# Nanobody mutations against a 4-oxalocrotonate tautomerase domain-containing protein

The target is a 4-oxalocrotonate tautomerase domain-containing protein from Micrococcaceae.

Target sequence: MPFYLEYTANQNAEIRSAVDGSDLHEALVRAVGAVREAGCRTALLRFSPEPSRAFGGGDVVAGYTETDGWEIPEQA

Starting nanobody, numbered sequentially along the chain: QLQLVESGGGLVQAGGSMRLSCAASGTGLIGGMGWHRQAPGKQRELVAKISNLGTTYDDSVKGRFTISRDNTKNTVYLQMNSLKVEDTAVYYCAAKDFLRGAATYWGQGTQVTVSS

This is the structural model for those sequences.
């Protein structure tokens, strides 16, 4: 699975977990549920075609904040 | 660092129009962009925001203000029509940068003064 959900949990623990999905839409559906269960204030959905456990690896394809929900960002 | 530069503020008579611009430059992964305002003695409040998922307006400006975005220039605009004295405030551009923990970056602010 090339998608990864990243967020910071209690005590600044960096969490990165694989997200099932054959495309971004399917992965986002899973990420919505995972963020709700985690209760985090911010999160990133990343895409990496190679398996990776490294926090911060891969391209950001969506972002979550408590105030705005999920967004698909633009490169500056 | 993401940098925001505002322009377009000034003095306008009630009933008039004004257009604000905010250009984002530097490196960033920009989520939503928007405008907030702060009148003397009041807290800063959201005016309008825009993202890939749509737009949001404060009820006090709906039908009068329009936010738009030119993604090719990473620039957001606020078209303000039918201005009222109550719209007098410092207007701040804001942008969310997902490369930096979804932190909100602010411009320096531009004064809009609406005279009767």
């Amino acid at each position: 699975m090339p998608f990864y959900l990243e967020y910071t949990a209690n005590q600044n623990a960096e969490i990165r977990s694989a997200v099932d999905g054959s495309d971004l839409h399917e992965a986002l559906v899973r990420a919505v549920g995972a963020v709700r269960e985690a209760g985090c204030r911010t999160a990133l959905l990343r895409f990496s075609p190679e398996p990776s456990r490294a926090f911060g690896g891969g391209d950001v394809v969506a972002g979550y904040t408590e105030t705005d929900g999920w967004e698909i960002p633009e490169q500056a | 660092q993401l940098q925001l530069v505002e322009s377009g503020g000034g003095l306008v008579q009630a009933g008039g129009s004004m257009r604000l611009s905010c250009a984002a430059s530097g490196t960033g992964l920009i989520g939503g962009m928007g405008w907030h305002r702060q009148a003397p003695g009041k807290q800063r409040e959201l005016v309008a925001k825009i993202s890939n998922l749509g737009t949001t307006y404060d009820d006090s400006v709906k039908g009068r203000f329009t936010i738009s975005r030119d993604n090719t220039k990473n620039t957001v605009y606020l078209q303000m029509n039918s201005l009222k004295v109550e719209d007098t405030a410092v207007y701040y551009c804001a942008a969310k940068d997902f490369l930096r923990g979804a932190a909100t970056y602010w411009g320096q602010g531009t004064q809009v003064t609406v005279s009767s």

All structures and binding changes here are computed predictions, not measurements.

## CDR2 and the backbone of target I72

The first design carries N52S in the binder's CDR2. Relative to the start, it is predicted to bind far better. Both asparagine and serine hydrogen-bond to the backbone of target I72, so the contacts alone don't explain the gain. The shorter serine may make that bond with less crowding. N52S is carried forward.

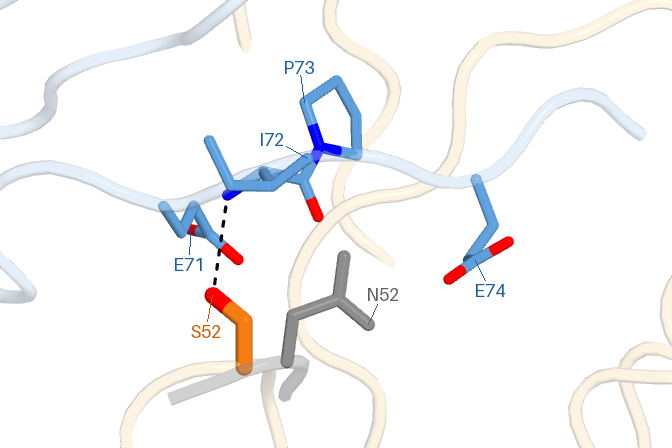
N52S, with the old side chain in gray, the new one in orange, and target E71, I72, P73 and E74 in blue. Only one of the repeated predictions is pictured each time, with dashes for its possible hydrogen bonds; the discussion ignores those that don't recur across predictions.

## The loops around target T65, D68 and E71

With K96E in CDR3, the interface is predicted to bind far worse than in the best design so far. Binder K96 rests against target T65, hydrogen-bonds to it, and forms salt bridges with target D68 and E71. The glutamate variant cannot be placed reliably, plausibly because its negative charge faces those acidic residues.

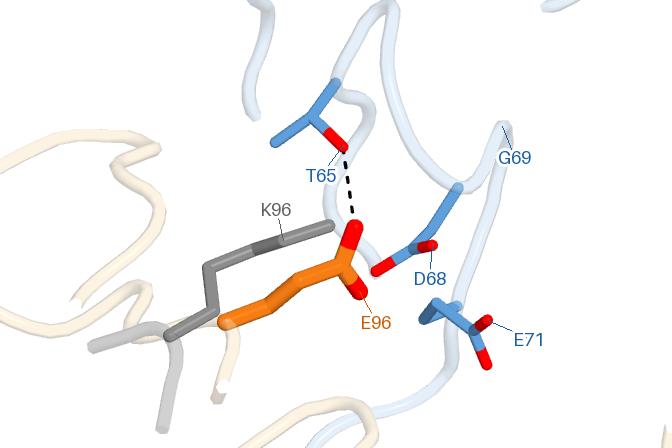
K96E beside target T65, D68 and E71.

I'd expect G31H, in CDR1, to be a heavy loser for binding. Binder G31 only grazes target E71 and P73, and with histidine no dependable complex emerges. A glycine with little contact can still matter, perhaps by fitting a tight space or allowing a particular backbone shape.

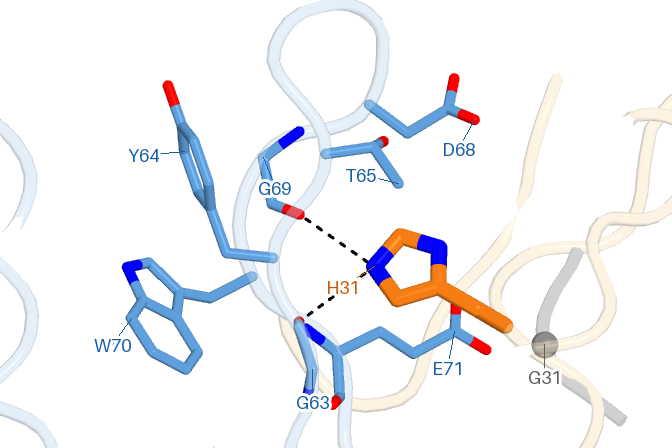
G31H near target T65, D68, W70 and E71.

Modeling suggests that with F98Q, in CDR3, the binder loses much of its affinity. F98 lies against target L44, G63, T65, E71 and P73. Glutamine leaves the binding mode uncertain, and probably cannot cover this surface as a flat, nonpolar ring does.

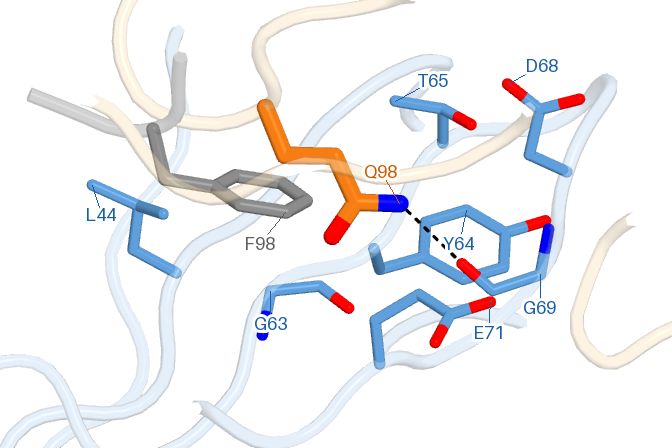
F98Q among target L44, G63, T65 and E71.

Relative to the best design so far, K96S is expected to bind far worse. Serine is short and uncharged, so it cannot reproduce lysine's salt bridges with target D68 and E71, and the design has no clear bound arrangement. Merely avoiding a negative charge appears insufficient.

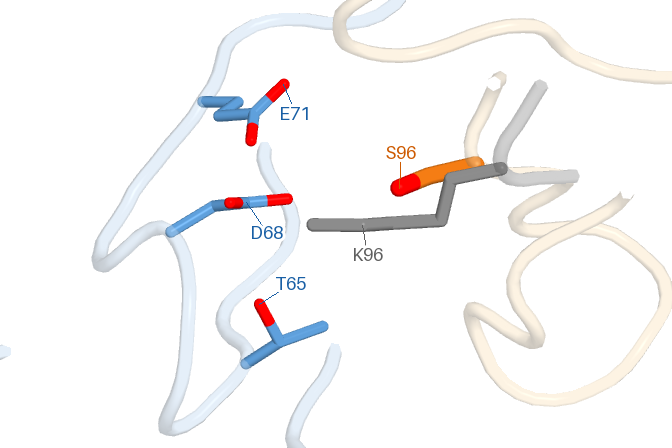
K96S with target T65, D68 and E71.

For the F98L design, the computed binding is far weaker. Leucine keeps the hydrophobic character, yet the model finds no convincing fit. The span from target L44 to P73 may need the breadth of a ring as well as a nonpolar surface.

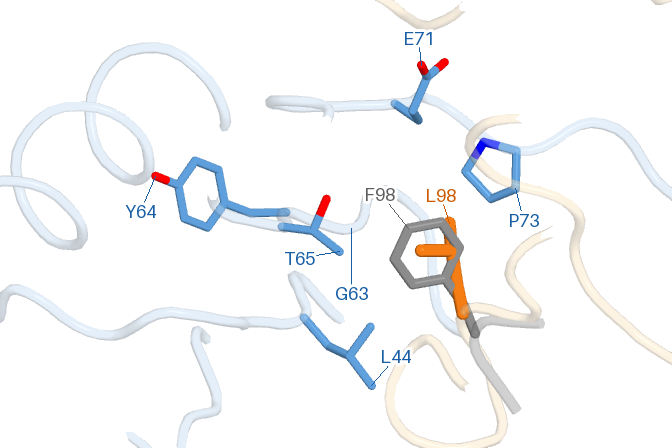
F98L near target L44, G63, T65 and P73.

I'd predict S52A, in CDR2, to be a loser for binding by a wide margin. Alanine removes the hydroxyl that can bond to the backbone of target I72, and the binder's placement becomes unreliable. Taken with N52S, this suggests the position needs both small size and polarity.

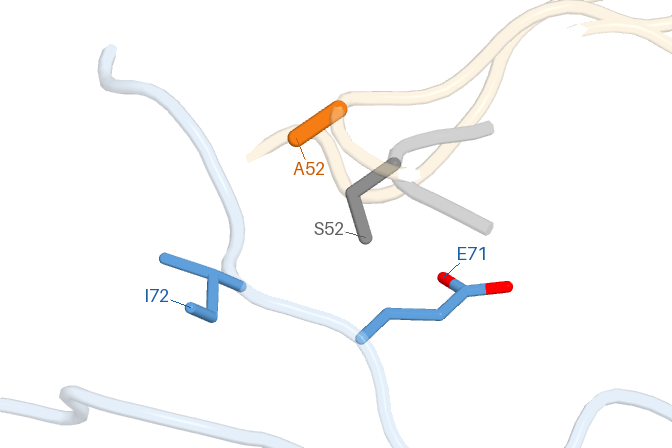
S52A beside target E71 and I72.

With K96N, modeling points to a large loss of affinity. Asparagine could in principle hydrogen-bond to target T65, but it lacks the charge and reach that let lysine pair with target D68 and E71. No well-defined complex results, and the best design so far still carries only N52S.

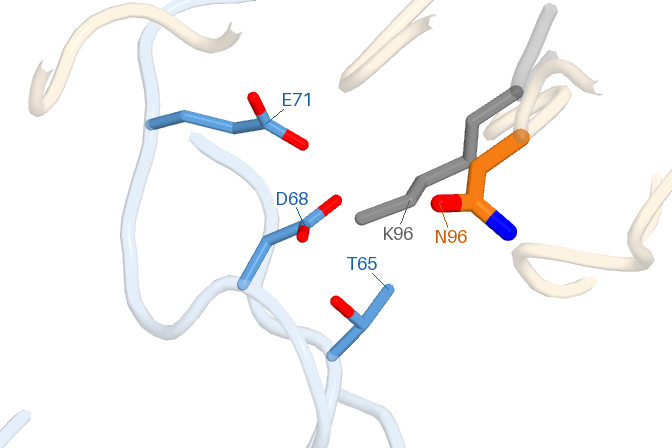
K96N near target T65, D68 and E71.

## CDR1 and CDR2 along the target's C-terminal stretch

Compared with the best design so far, L29F in CDR1 is predicted to bind worse. Binder L29 sits against target V60 and P73. Phenylalanine keeps those contacts and adds target D59 and Q75, while binder framework residue N71 gains a hydrogen bond to target E74. The contacts don't account for the loss: touching more of the target is no guarantee of improvement. L29 stays.

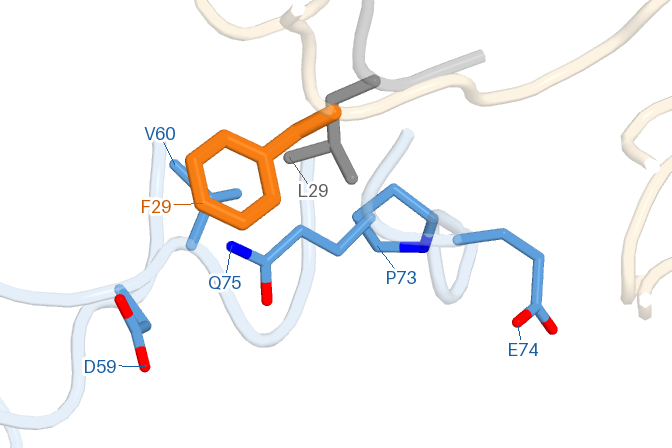
L29F with target D59, V60, P73 and Q75.

With S51T in CDR2, the interface is predicted to bind better. Serine only brushes target E71, whereas threonine packs against both D68 and E71. Its extra methyl group probably fills a small gap while the hydroxyl keeps the site polar. Hydrogen bonds also appear from binder K49 to the backbone of target T67 and from binder N71 to target E74. S51T joins N52S in the best design so far.

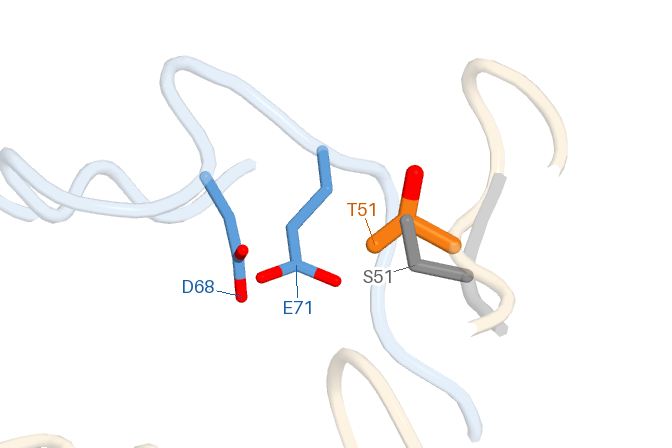
S51T beside target D68 and E71.

I'd call I30L, in CDR1, a predicted loser for binding. Either residue makes a backbone-to-backbone hydrogen bond with target E74 and leans on target A76, so the contacts offer no explanation. Isoleucine branches closer to the backbone, which may help hold this segment extended. I30 is kept.

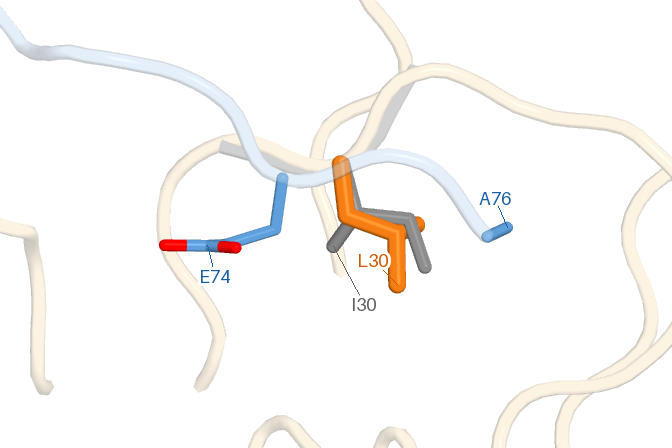
I30L beside target E74 and A76.

## CDR3 and the strands bearing target L44 and T65

Modeling suggests that F98K sharply reduces affinity. Lysine replaces the ring lying across target L44, G63 and P73 with a flexible, charged chain, and the model cannot settle on a complex. Although target E71 is nearby, a possible salt bridge seems a poor trade for aromatic packing.

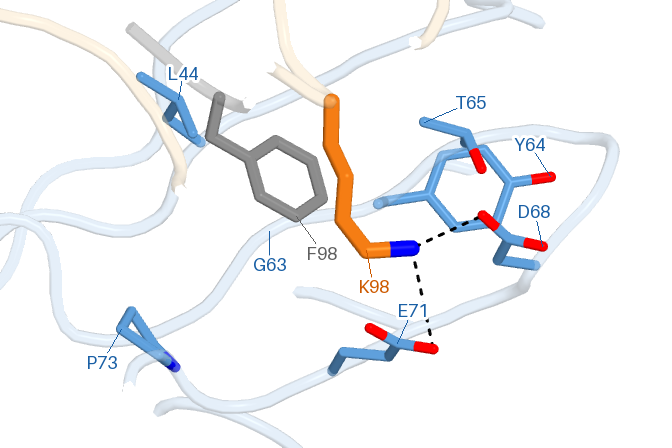
F98K among target L44, T65, D68, E71 and P73.

Relative to the best design so far, A102V in CDR3 is expected to bind better. Alanine scarcely reaches target T42 and T65, while valine packs against T42 and L44, plausibly extending the nonpolar patch beside binder F98. Binder K96 gains a hydrogen bond to target T67. Meanwhile, binder S52 loses its hydrogen bond and packing with target I72, and binder N71 loses its bond to target E74. The exchange appears worthwhile, and A102V is carried forward with S51T and N52S.

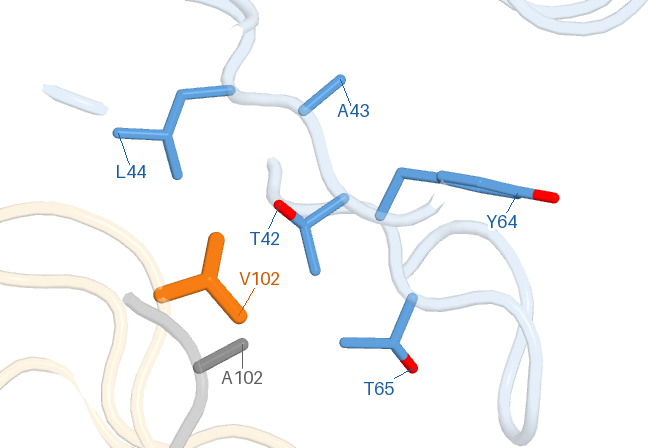
A102V near target T42, L44 and T65.

For the A103Y design, one residue further along CDR3, predicted binding is far worse. A103 has no consistent contact with the target, so lost contacts don't explain why the tyrosine variant lacks a reliable fit. The bulky ring may crowd the interface or reshape the loop.

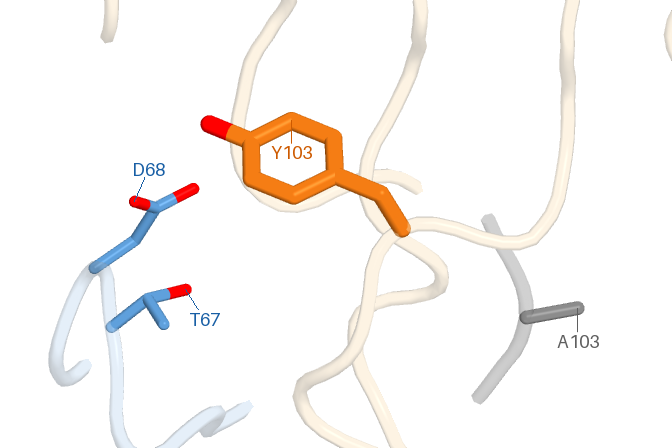
A103Y, laid onto the earlier design's pose, with target T67 and D68.

I'd expect F98E to be a major loser for binding. In the best design so far, F98 covers target L44, G63, T65 and P73. Glutamate would bring a negative charge to this largely nonpolar patch, close to target E71, which may be why no credible bound structure emerges.

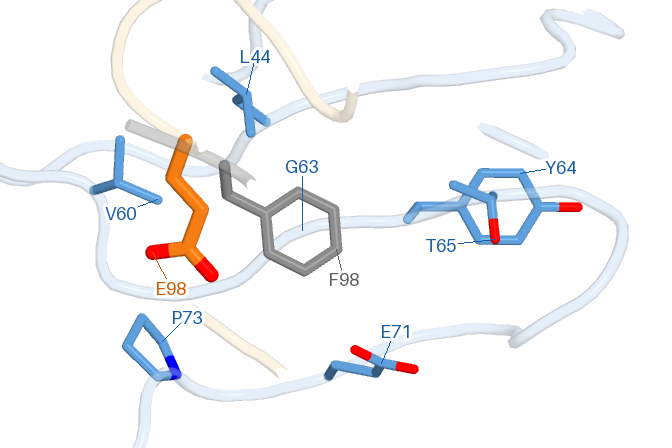
F98E among target L44, G63, T65, E71 and P73.

## CDR1 and CDR3 around target V60 and P73

With G31Y in CDR1, the modeled binder loses a great deal of affinity. Glycine's faint contact with target E71 and P73 gives way to an uncertain binding mode. As with histidine, a ring probably doesn't fit the available space or the loop's shape.

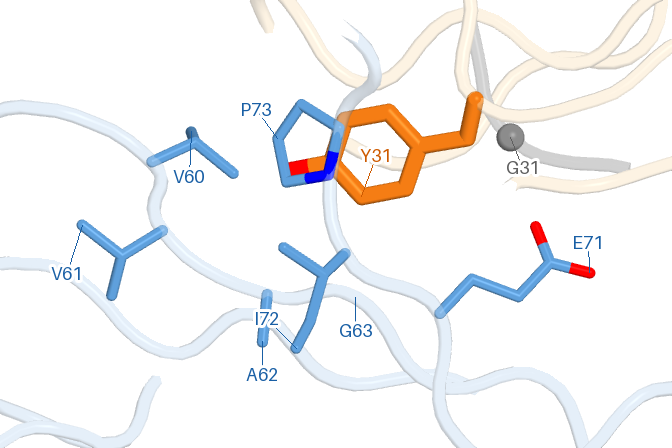
G31Y near target V60, G63, E71 and P73.

Against the best design so far, L29K is predicted to bind about the same. Leucine touches target V60, P73 and Q75. Lysine still lies along P73 and Q75, forms a salt bridge with target D59, and hydrogen-bonds to Q75 and the V60 backbone. Binder N71 regains its bond to target E74, while binder F98 loses contact with target T65. The new polar contacts may only repay the cost of shedding water and ordering a flexible side chain. The mutation is not kept.

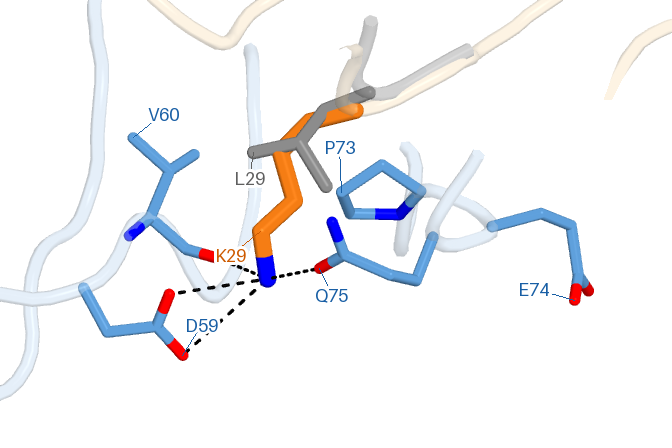
L29K with target D59, V60, P73 and Q75.

With F98S in CDR3, the interface is expected to bind far worse. Serine is probably too small and polar to replace the ring's packing against target L44, G63, T65 and P73, and the binder's position is left unresolved.

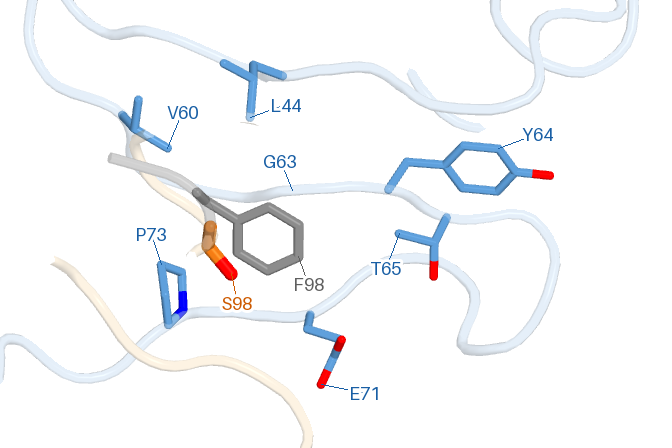
F98S, laid onto the earlier design's pose, with target L44, G63, T65 and P73.

## The whole interface

The best design overall combines S51T, N52S and A102V. It is predicted to bind far better than the start, with moderate confidence in the modeled interface.

Final sequence: QLQLVESGGGLVQAGGSMRLSCAASGTGLIGGMGWHRQAPGKQRELVAKITSLGTTYDDSVKGRFTISRDNTKNTVYLQMNSLKVEDTAVYYCAAKDFLRGVATYWGQGTQVTVSS

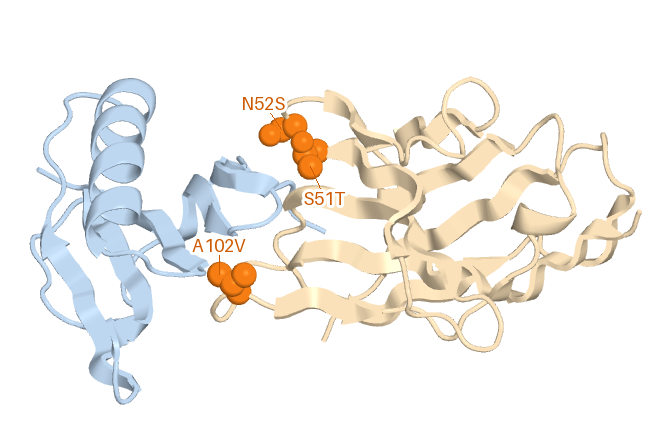
The final complex, with the target in pale blue, the binder in pale orange, and the side chains of S51T, N52S and A102V as orange spheres.

The predictions favor a binder anchored by CDR3. Position 96 wants a long, positive side chain facing the acidic region around target D68, and position 98 wants phenylalanine across target L44, G63, T65 and P73. Every replacement tried at either site is predicted to bind far worse.

Around these anchors, the predictions favor modest, branched additions: threonine at binder position 51 against target D68 and E71, and valine at 102 against target T42 and L44. Position 52 prefers serine to asparagine or alanine, although its hydrogen bond is absent from the final model. Binder K49 and the CDR1 backbone bonds to target E71, E74 and A76 also support the interface.

In CDR1, the predictions favor isoleucine over leucine at 30, and leucine or lysine over phenylalanine at 29. They argue against large rings at binder G31 and A103, where sparse contact does not appear to mean spare room.